# Mutating a minibinder against a grass ribosomal protein

The target is a ribosomal protein L18e/L15P domain-containing protein from Panicoideae: MSLAKRYVLRLFISLKYVTANVVDRQSGRIVTTASTAERPLRDGLECGRACNAKAAAAVGEVLAMRLKVDGLAREPIHADAAKEVAKKGFKNQTKVWAILNALRNHGVNLHIDDDGDHRRHV

The starting design is a minibinder of 93 residues: SEEVERFLSLFRRAKSLFEGGPFTERVFVRIVRLFEEMVEELVKSGGDDAEELVELLKLYIESLRNARSMEERERLVKQYLDIGEVYAEALEQ

The site lies mostly on the target's strands, which present the nonpolar side chains F12, V23 and I30 alongside the polar T19 and the positively charged R29. Target loops add Y17 and A37, and target helices add R42 and K88. The binder faces this surface with helices 3 and 4.

All structures and binding outcomes here are computed predictions, not laboratory measurements. Each trial mutates the working design, meaning the best binder so far, and is compared with it.

## 1. E71->R/K78->R

Should you prioritize E71->R/K78->R when choosing which binders to make? No, predicted binding falls. Both positions lie in binder helix 4, and neither holds a steady contact with the target before or after. The pair makes the binder more positive, which may suit an arginine-bearing site poorly, but no direct contact explains the loss.

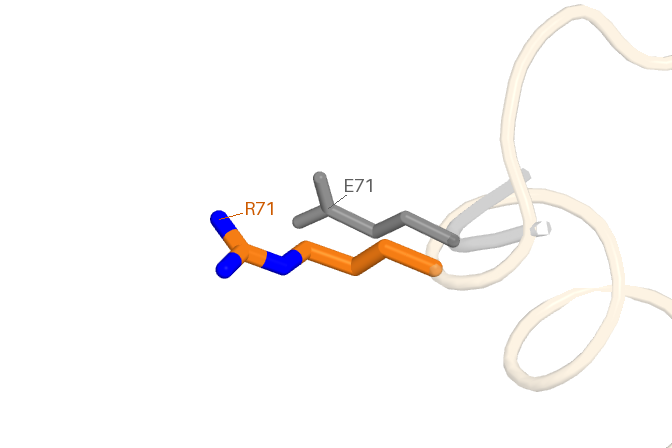
Close-up of E71->R, with the old side chain gray and the new one orange; target residues, blue when shown, are too distant to appear. The close-ups each come from a single predicted structure, whose polar contacts are dashed; the text counts only contacts that most of the models share.

## 2. L76->A

Does L76->A leave binding unchanged? No, predicted binding goes up sharply, and this variant becomes the working design. Neither leucine nor alanine at this helix 4 position has a steady target contact, although binder I83 gains one with target E38. The smaller side chain may let helix 4 settle more favorably against the site.

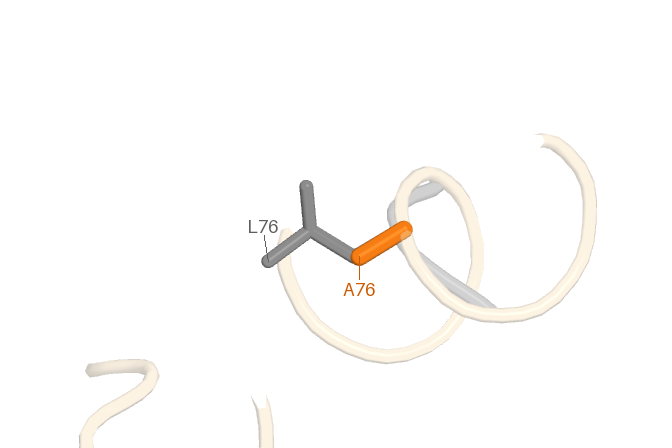
Close-up of L76->A, with no target residue near enough to draw.

## 3. L56->H/E62->D

What is the net effect of L56->H/E62->D? A loss in predicted binding, so the pair is dropped. In helix 3, L56 rests against target F12, and histidine keeps that contact while also reaching target T19. Binder residue 62 only grazes target G28 in either form. Elsewhere, binder N66 loses target S27 and binder I83 loses target E38. Polar histidine may be a poorer partner for the phenyl ring than leucine, but the two mutations are not tested apart.

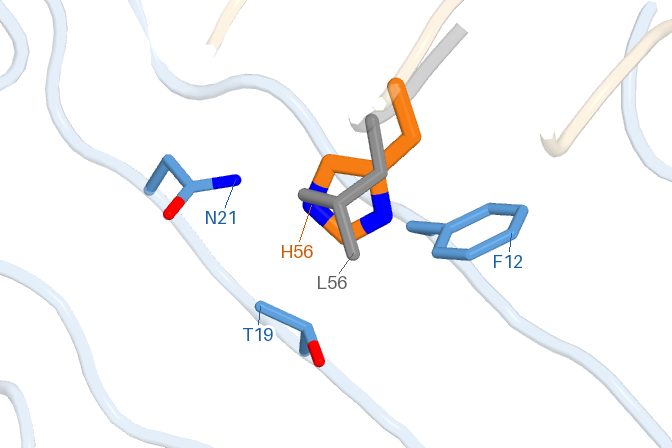
L56->H beside target F12, T19 and N21.

## 4. S63->W/I83->W

Does S63->W/I83->W improve or worsen binding? Neither: the prediction is about the same, and the working design stays. In helix 3, W63 does what serine does, lying against target R29 and I30 and hydrogen bonding to the I30 backbone. In helix 4, W83 trades target S35, A37 and E38 for Y17.

Nearby contacts rearrange too. Binder Q79 gains a hydrogen bond to target E38, for example, while binder Y80 loses target I30. The extra bulk seems to redistribute contacts without a net benefit.

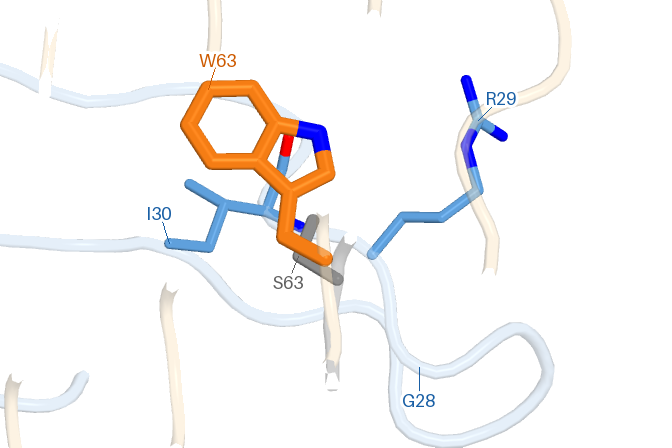
S63->W beside target G28, R29 and I30.

## 5. Y87->V

Does Y87->V strengthen or weaken the complex? It greatly weakens the modelled complex and is not kept. From helix 4, Y87 lays its ring against target Y17 and hydrogen bonds to target T19. Valine, short and without a hydroxyl, makes no steady contact.

The binder also shifts on the target: its E55 and L59 lose target F12, its L53 picks that residue up, and its Y60 hydrogen bonds to target N21. This single mutation suggests that the tyrosine helps hold the whole binder in position.

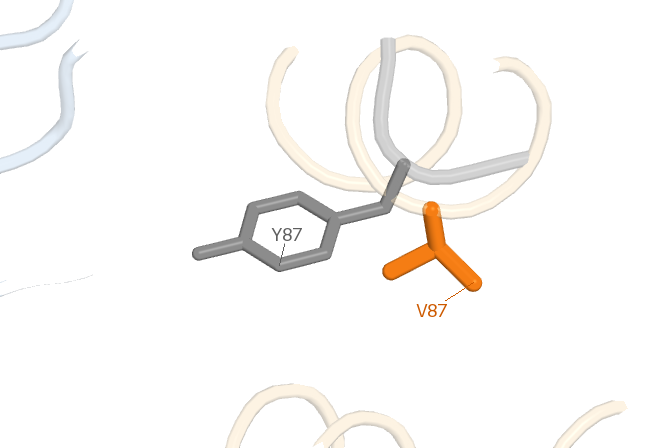
Y87->V, with the old binder overlaid on the new pose and no target residue close enough to draw.

## 6. N66->T/Y87->V

Is N66->T/Y87->V worth prioritizing? No, predicted binding falls steeply. At the end of helix 3, N66 touches target S27 and R29, whereas threonine touches R29 and hydrogen bonds to it. Binder V87 again loses the tyrosine's contacts, and the pose shifts, taking binder E55 and L59 off target F12. Since Y87->V alone causes a large loss, it probably accounts for this one, and the new hydrogen bond does not rescue it.

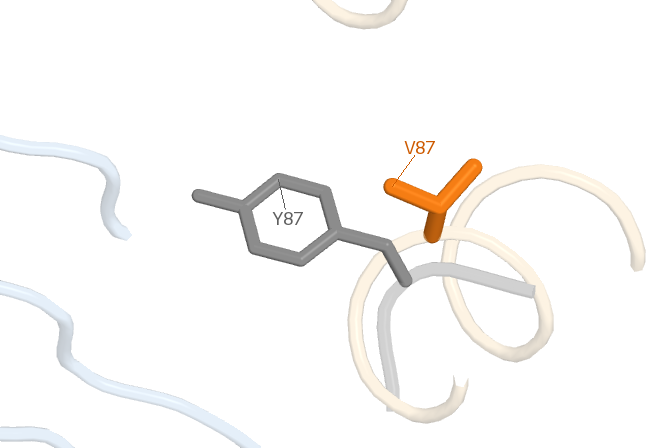
Y87->V in the double mutant, with the old binder overlaid on the new pose and no target residue within drawing range.

## 7. E72->G/Y87->Q

Does binding stay the same with E72->G/Y87->Q? No, computed binding goes far down. Glycine removes the salt bridge from binder E72 to target R29 and may also loosen helix 4. Binder Q87 still touches target Y17 but, though polar, does not reproduce the hydrogen bond to target T19. Either mutation could contribute, and neither is carried forward.

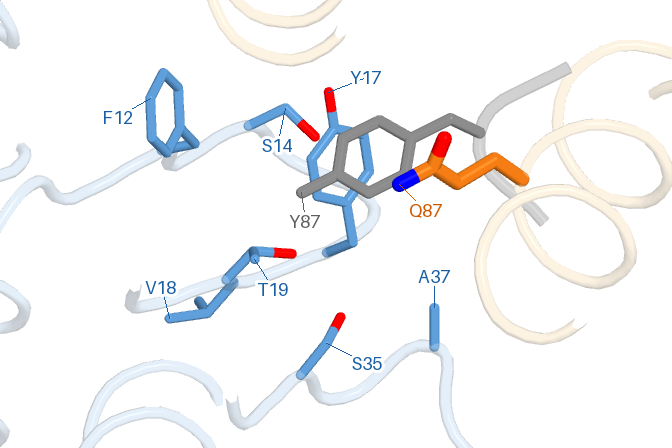
Y87->Q among target residues including F12, Y17 and T19.

## 8. E62->Q/A67->L

What is the net effect of giving the working design E62->Q/A67->L? A large loss in predicted binding. Binder Q62, like the glutamate, hardly reaches target G28. In the loop after helix 3, L67 presses on target R29, which alanine only brushes, while neighboring binder N66 loses its contact with that arginine. Crowding around R29 or the removal of a negative charge could be responsible.

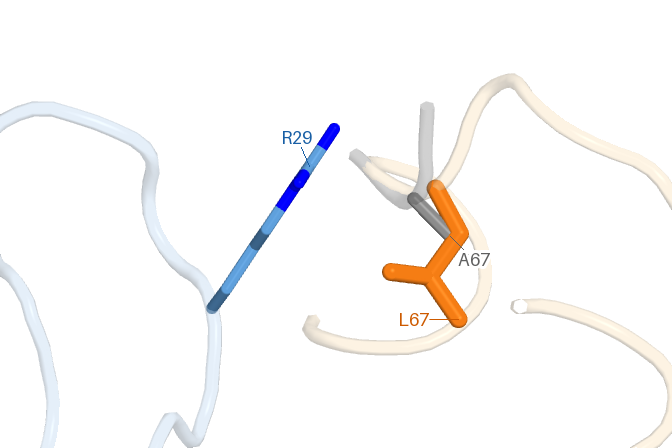
A67->L beside target R29.

## 9. L59->G

Can you tell whether L59->G improves or worsens binding? It worsens predicted binding, so leucine stays. From helix 3, L59 fits among target F12, N21, V23 and I30. Glycine retains only a glancing contact with I30, and binder Y80 loses that target residue as well. The likely cost is an uncovered, mostly nonpolar patch, perhaps together with a more flexible helix.

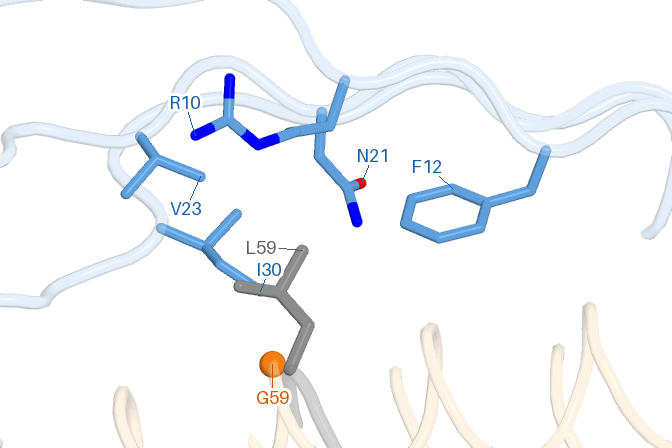
L59->G with target R10, F12, N21, V23 and I30.

## 10. E62->R/Y87->F

Does E62->R/Y87->F make the complex stronger or weaker? Much weaker in the prediction, and the pair is set aside. Binder residue 62 remains at the fringe of target G28, now with reversed charge. Binder F87 keeps an aromatic ring but has no steady target contact, and binder I83 loses target S35 and E38. The tyrosine's hydroxyl may be what seats its ring, although the charge reversal could share the blame.

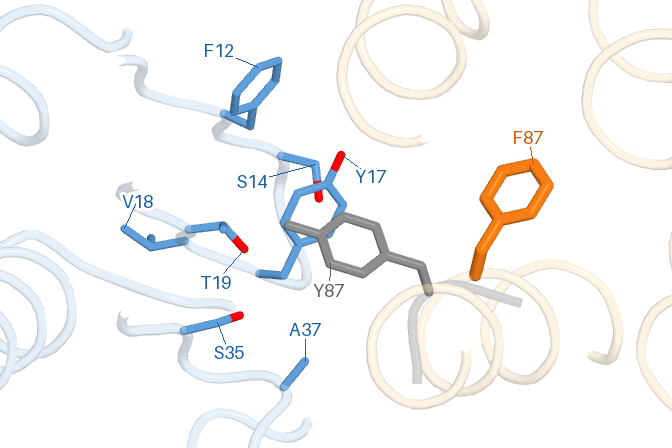
Y87->F among target residues including S14, Y17 and T19.

## 11. E3->A

Should E3->A move up your list of binders to make? There is no particular reason, as predicted binding is about the same. This helix 1 position has no steady target contact with either side chain, which fits the neutral result. The working design keeps E3.

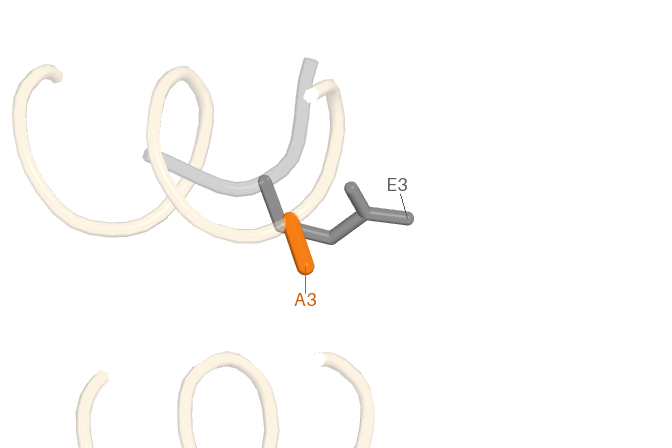
Close-up of E3->A, with no target residue near enough to show.

## 12. Y80->R

Does Y80->R leave binding unchanged? No, predicted binding drops heavily, and tyrosine stays. In helix 4, Y80 lies against target I30, which arginine scarcely touches. Binder I83 also loses target E38. The I30 contact disappears in trial 4 without a net cost, so more is probably involved here, such as placing a charge beside a nonpolar surface or disturbing the binder's own packing.

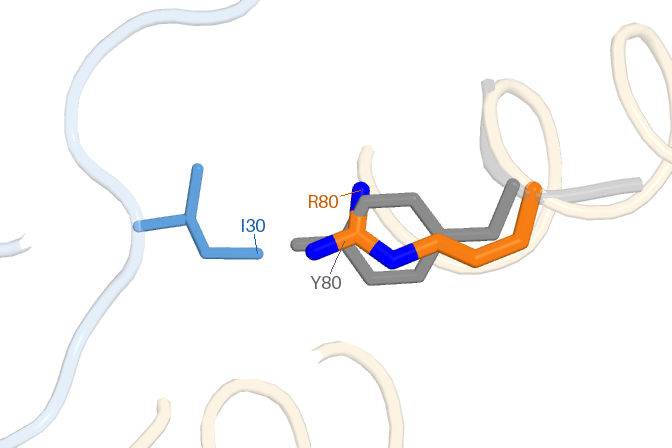
Y80->R beside target I30.

## 13. V32->F

What does V32->F do to binding overall? It brings a predicted loss and is not kept. This helix 2 position has no steady target contact in either form, yet the interface changes. Binder L53 and L56 gain target Y17, while binder N66, Y80 and I83 lose target S27, I30 and S35, respectively. The larger ring may nudge the binding helices out of place.

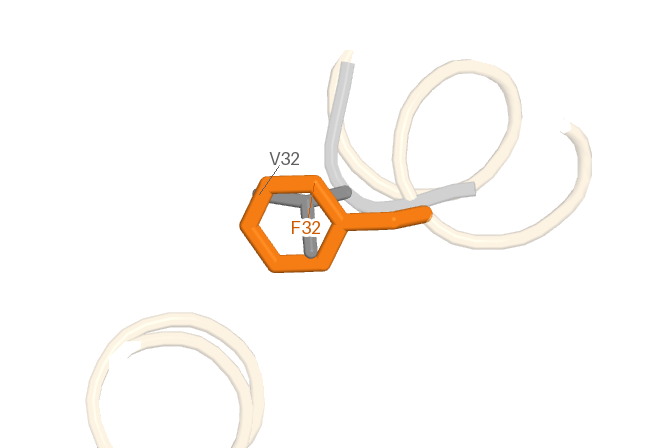
Close-up of V32->F, with the target too distant to draw.

## 14. E52->K

Does E52->K improve or worsen binding? It worsens predicted binding greatly, so glutamate stays. In helix 3, E52 contacts target F12, I13 and K88. Lysine keeps F12 and K88 and even hydrogen bonds to the K88 backbone, but loses I13. Putting a positive charge beside the target's lysine, where there was a complementary negative one, probably outweighs the added bond.

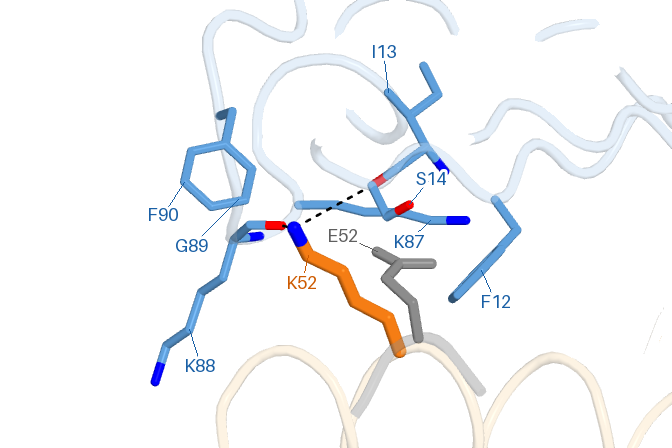
E52->K among target residues including F12, I13, K87 and K88.

## 15. A67->V/E72->D

Does A67->V/E72->D strengthen or weaken the complex? It weakens the modelled complex severely. Valine in the binder's loop makes fuller contact with target R29 than alanine does. Binder D72 keeps the negative charge but is one carbon shorter than glutamate, and the salt bridge to R29 is lost. Reach may therefore matter as well as charge, though added bulk at position 67 also accompanies the loss in trial 8.

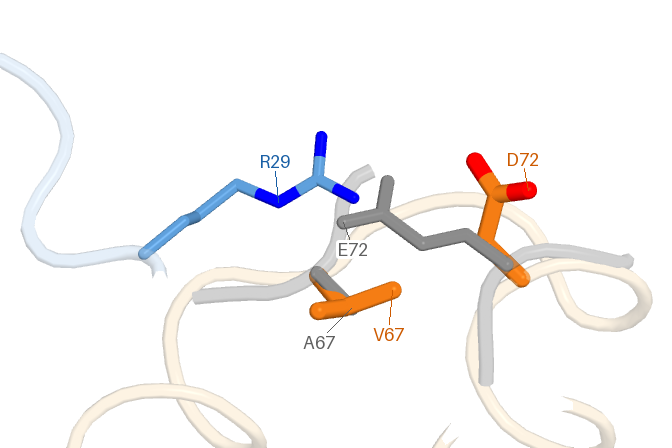
E72->D and A67->V around target R29.

## 16. F7->L/K15->R

Should you prioritize F7->L/K15->R? Yes, predicted binding rises, and both mutations join the working design. Neither helix 1 position has a steady target contact before or after. Elsewhere, binder D49 and Y87 gain target S14, and D49 hydrogen bonds to the backbone of target L15, while binder I83 loses target A37. A subtle adjustment of the fold may improve the fit to the target's S14 loop, but neither mutation can be credited alone.

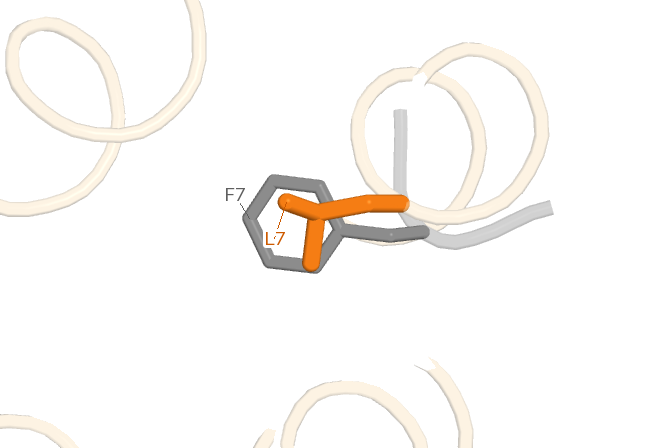
Close-up of F7->L, with no target residue close enough to appear.

## 17. V86->K

Does V86->K leave binding unchanged? Yes, predicted binding is about level, and valine is retained. Both side chains reach from helix 4 to target Y17 and A37, but lysine also brings its charge near target R42. Among other changes, binder A90 gains target K16 and binder E55 loses target F12. The lysine's hydrocarbon stem may stand in for valine, with any repulsion small or offset.

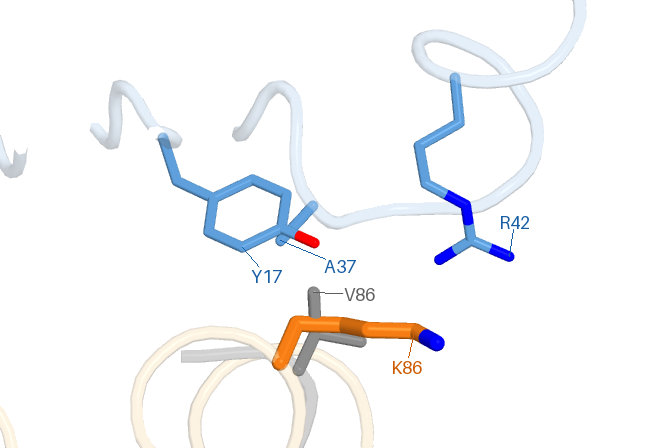
V86->K beside target Y17, A37 and R42.

## The best design and what the target wants

The best design carries F7->L/K15->R/L76->A and is predicted to bind far better than the start: SEEVERLLSLFRRARSLFEGGPFTERVFVRIVRLFEEMVEELVKSGGDDAEELVELLKLYIESLRNARSMEERERAVKQYLDIGEVYAEALEQ

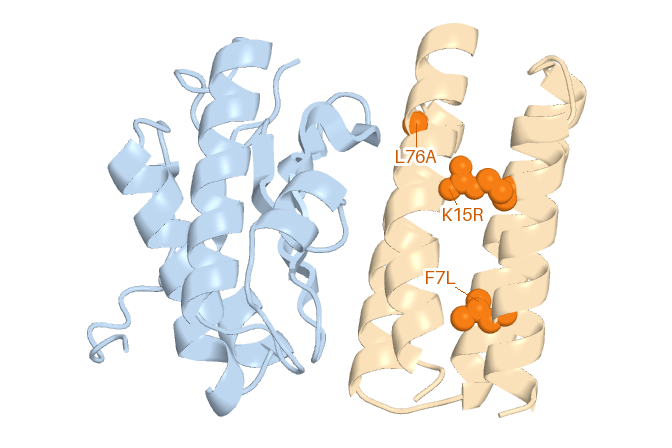
The whole final complex, with the target pale blue, the binder pale orange and the side chains that differ from the start as orange spheres.

On binder helix 4, the predictions favor tyrosine at 87, with its ring against target Y17 and a hydrogen bond to target T19. They also favor tyrosine over arginine at 80, beside target I30. On helix 3, they favor a substantial nonpolar side chain, leucine, at 59 to cover target F12, V23 and I30, and glutamate at 52, which forms a salt bridge with target K88 in the final complex.

Paired mutations give less certain support for keeping binder L56 against target F12, binder E72 within reach of target R29, and the binder's E62 and small A67. Binder position 86 tolerates lysine, and 63 and 83 together tolerate tryptophan, without gain. Away from direct contact, the predictions favor alanine at 76 and the L7/R15 pair.

The changes they argue against are replacing binder Y87, stripping the side chain from 59, putting a positive charge at 52 or 80, introducing arginines at 71 and 78 together, and enlarging 32 to phenylalanine.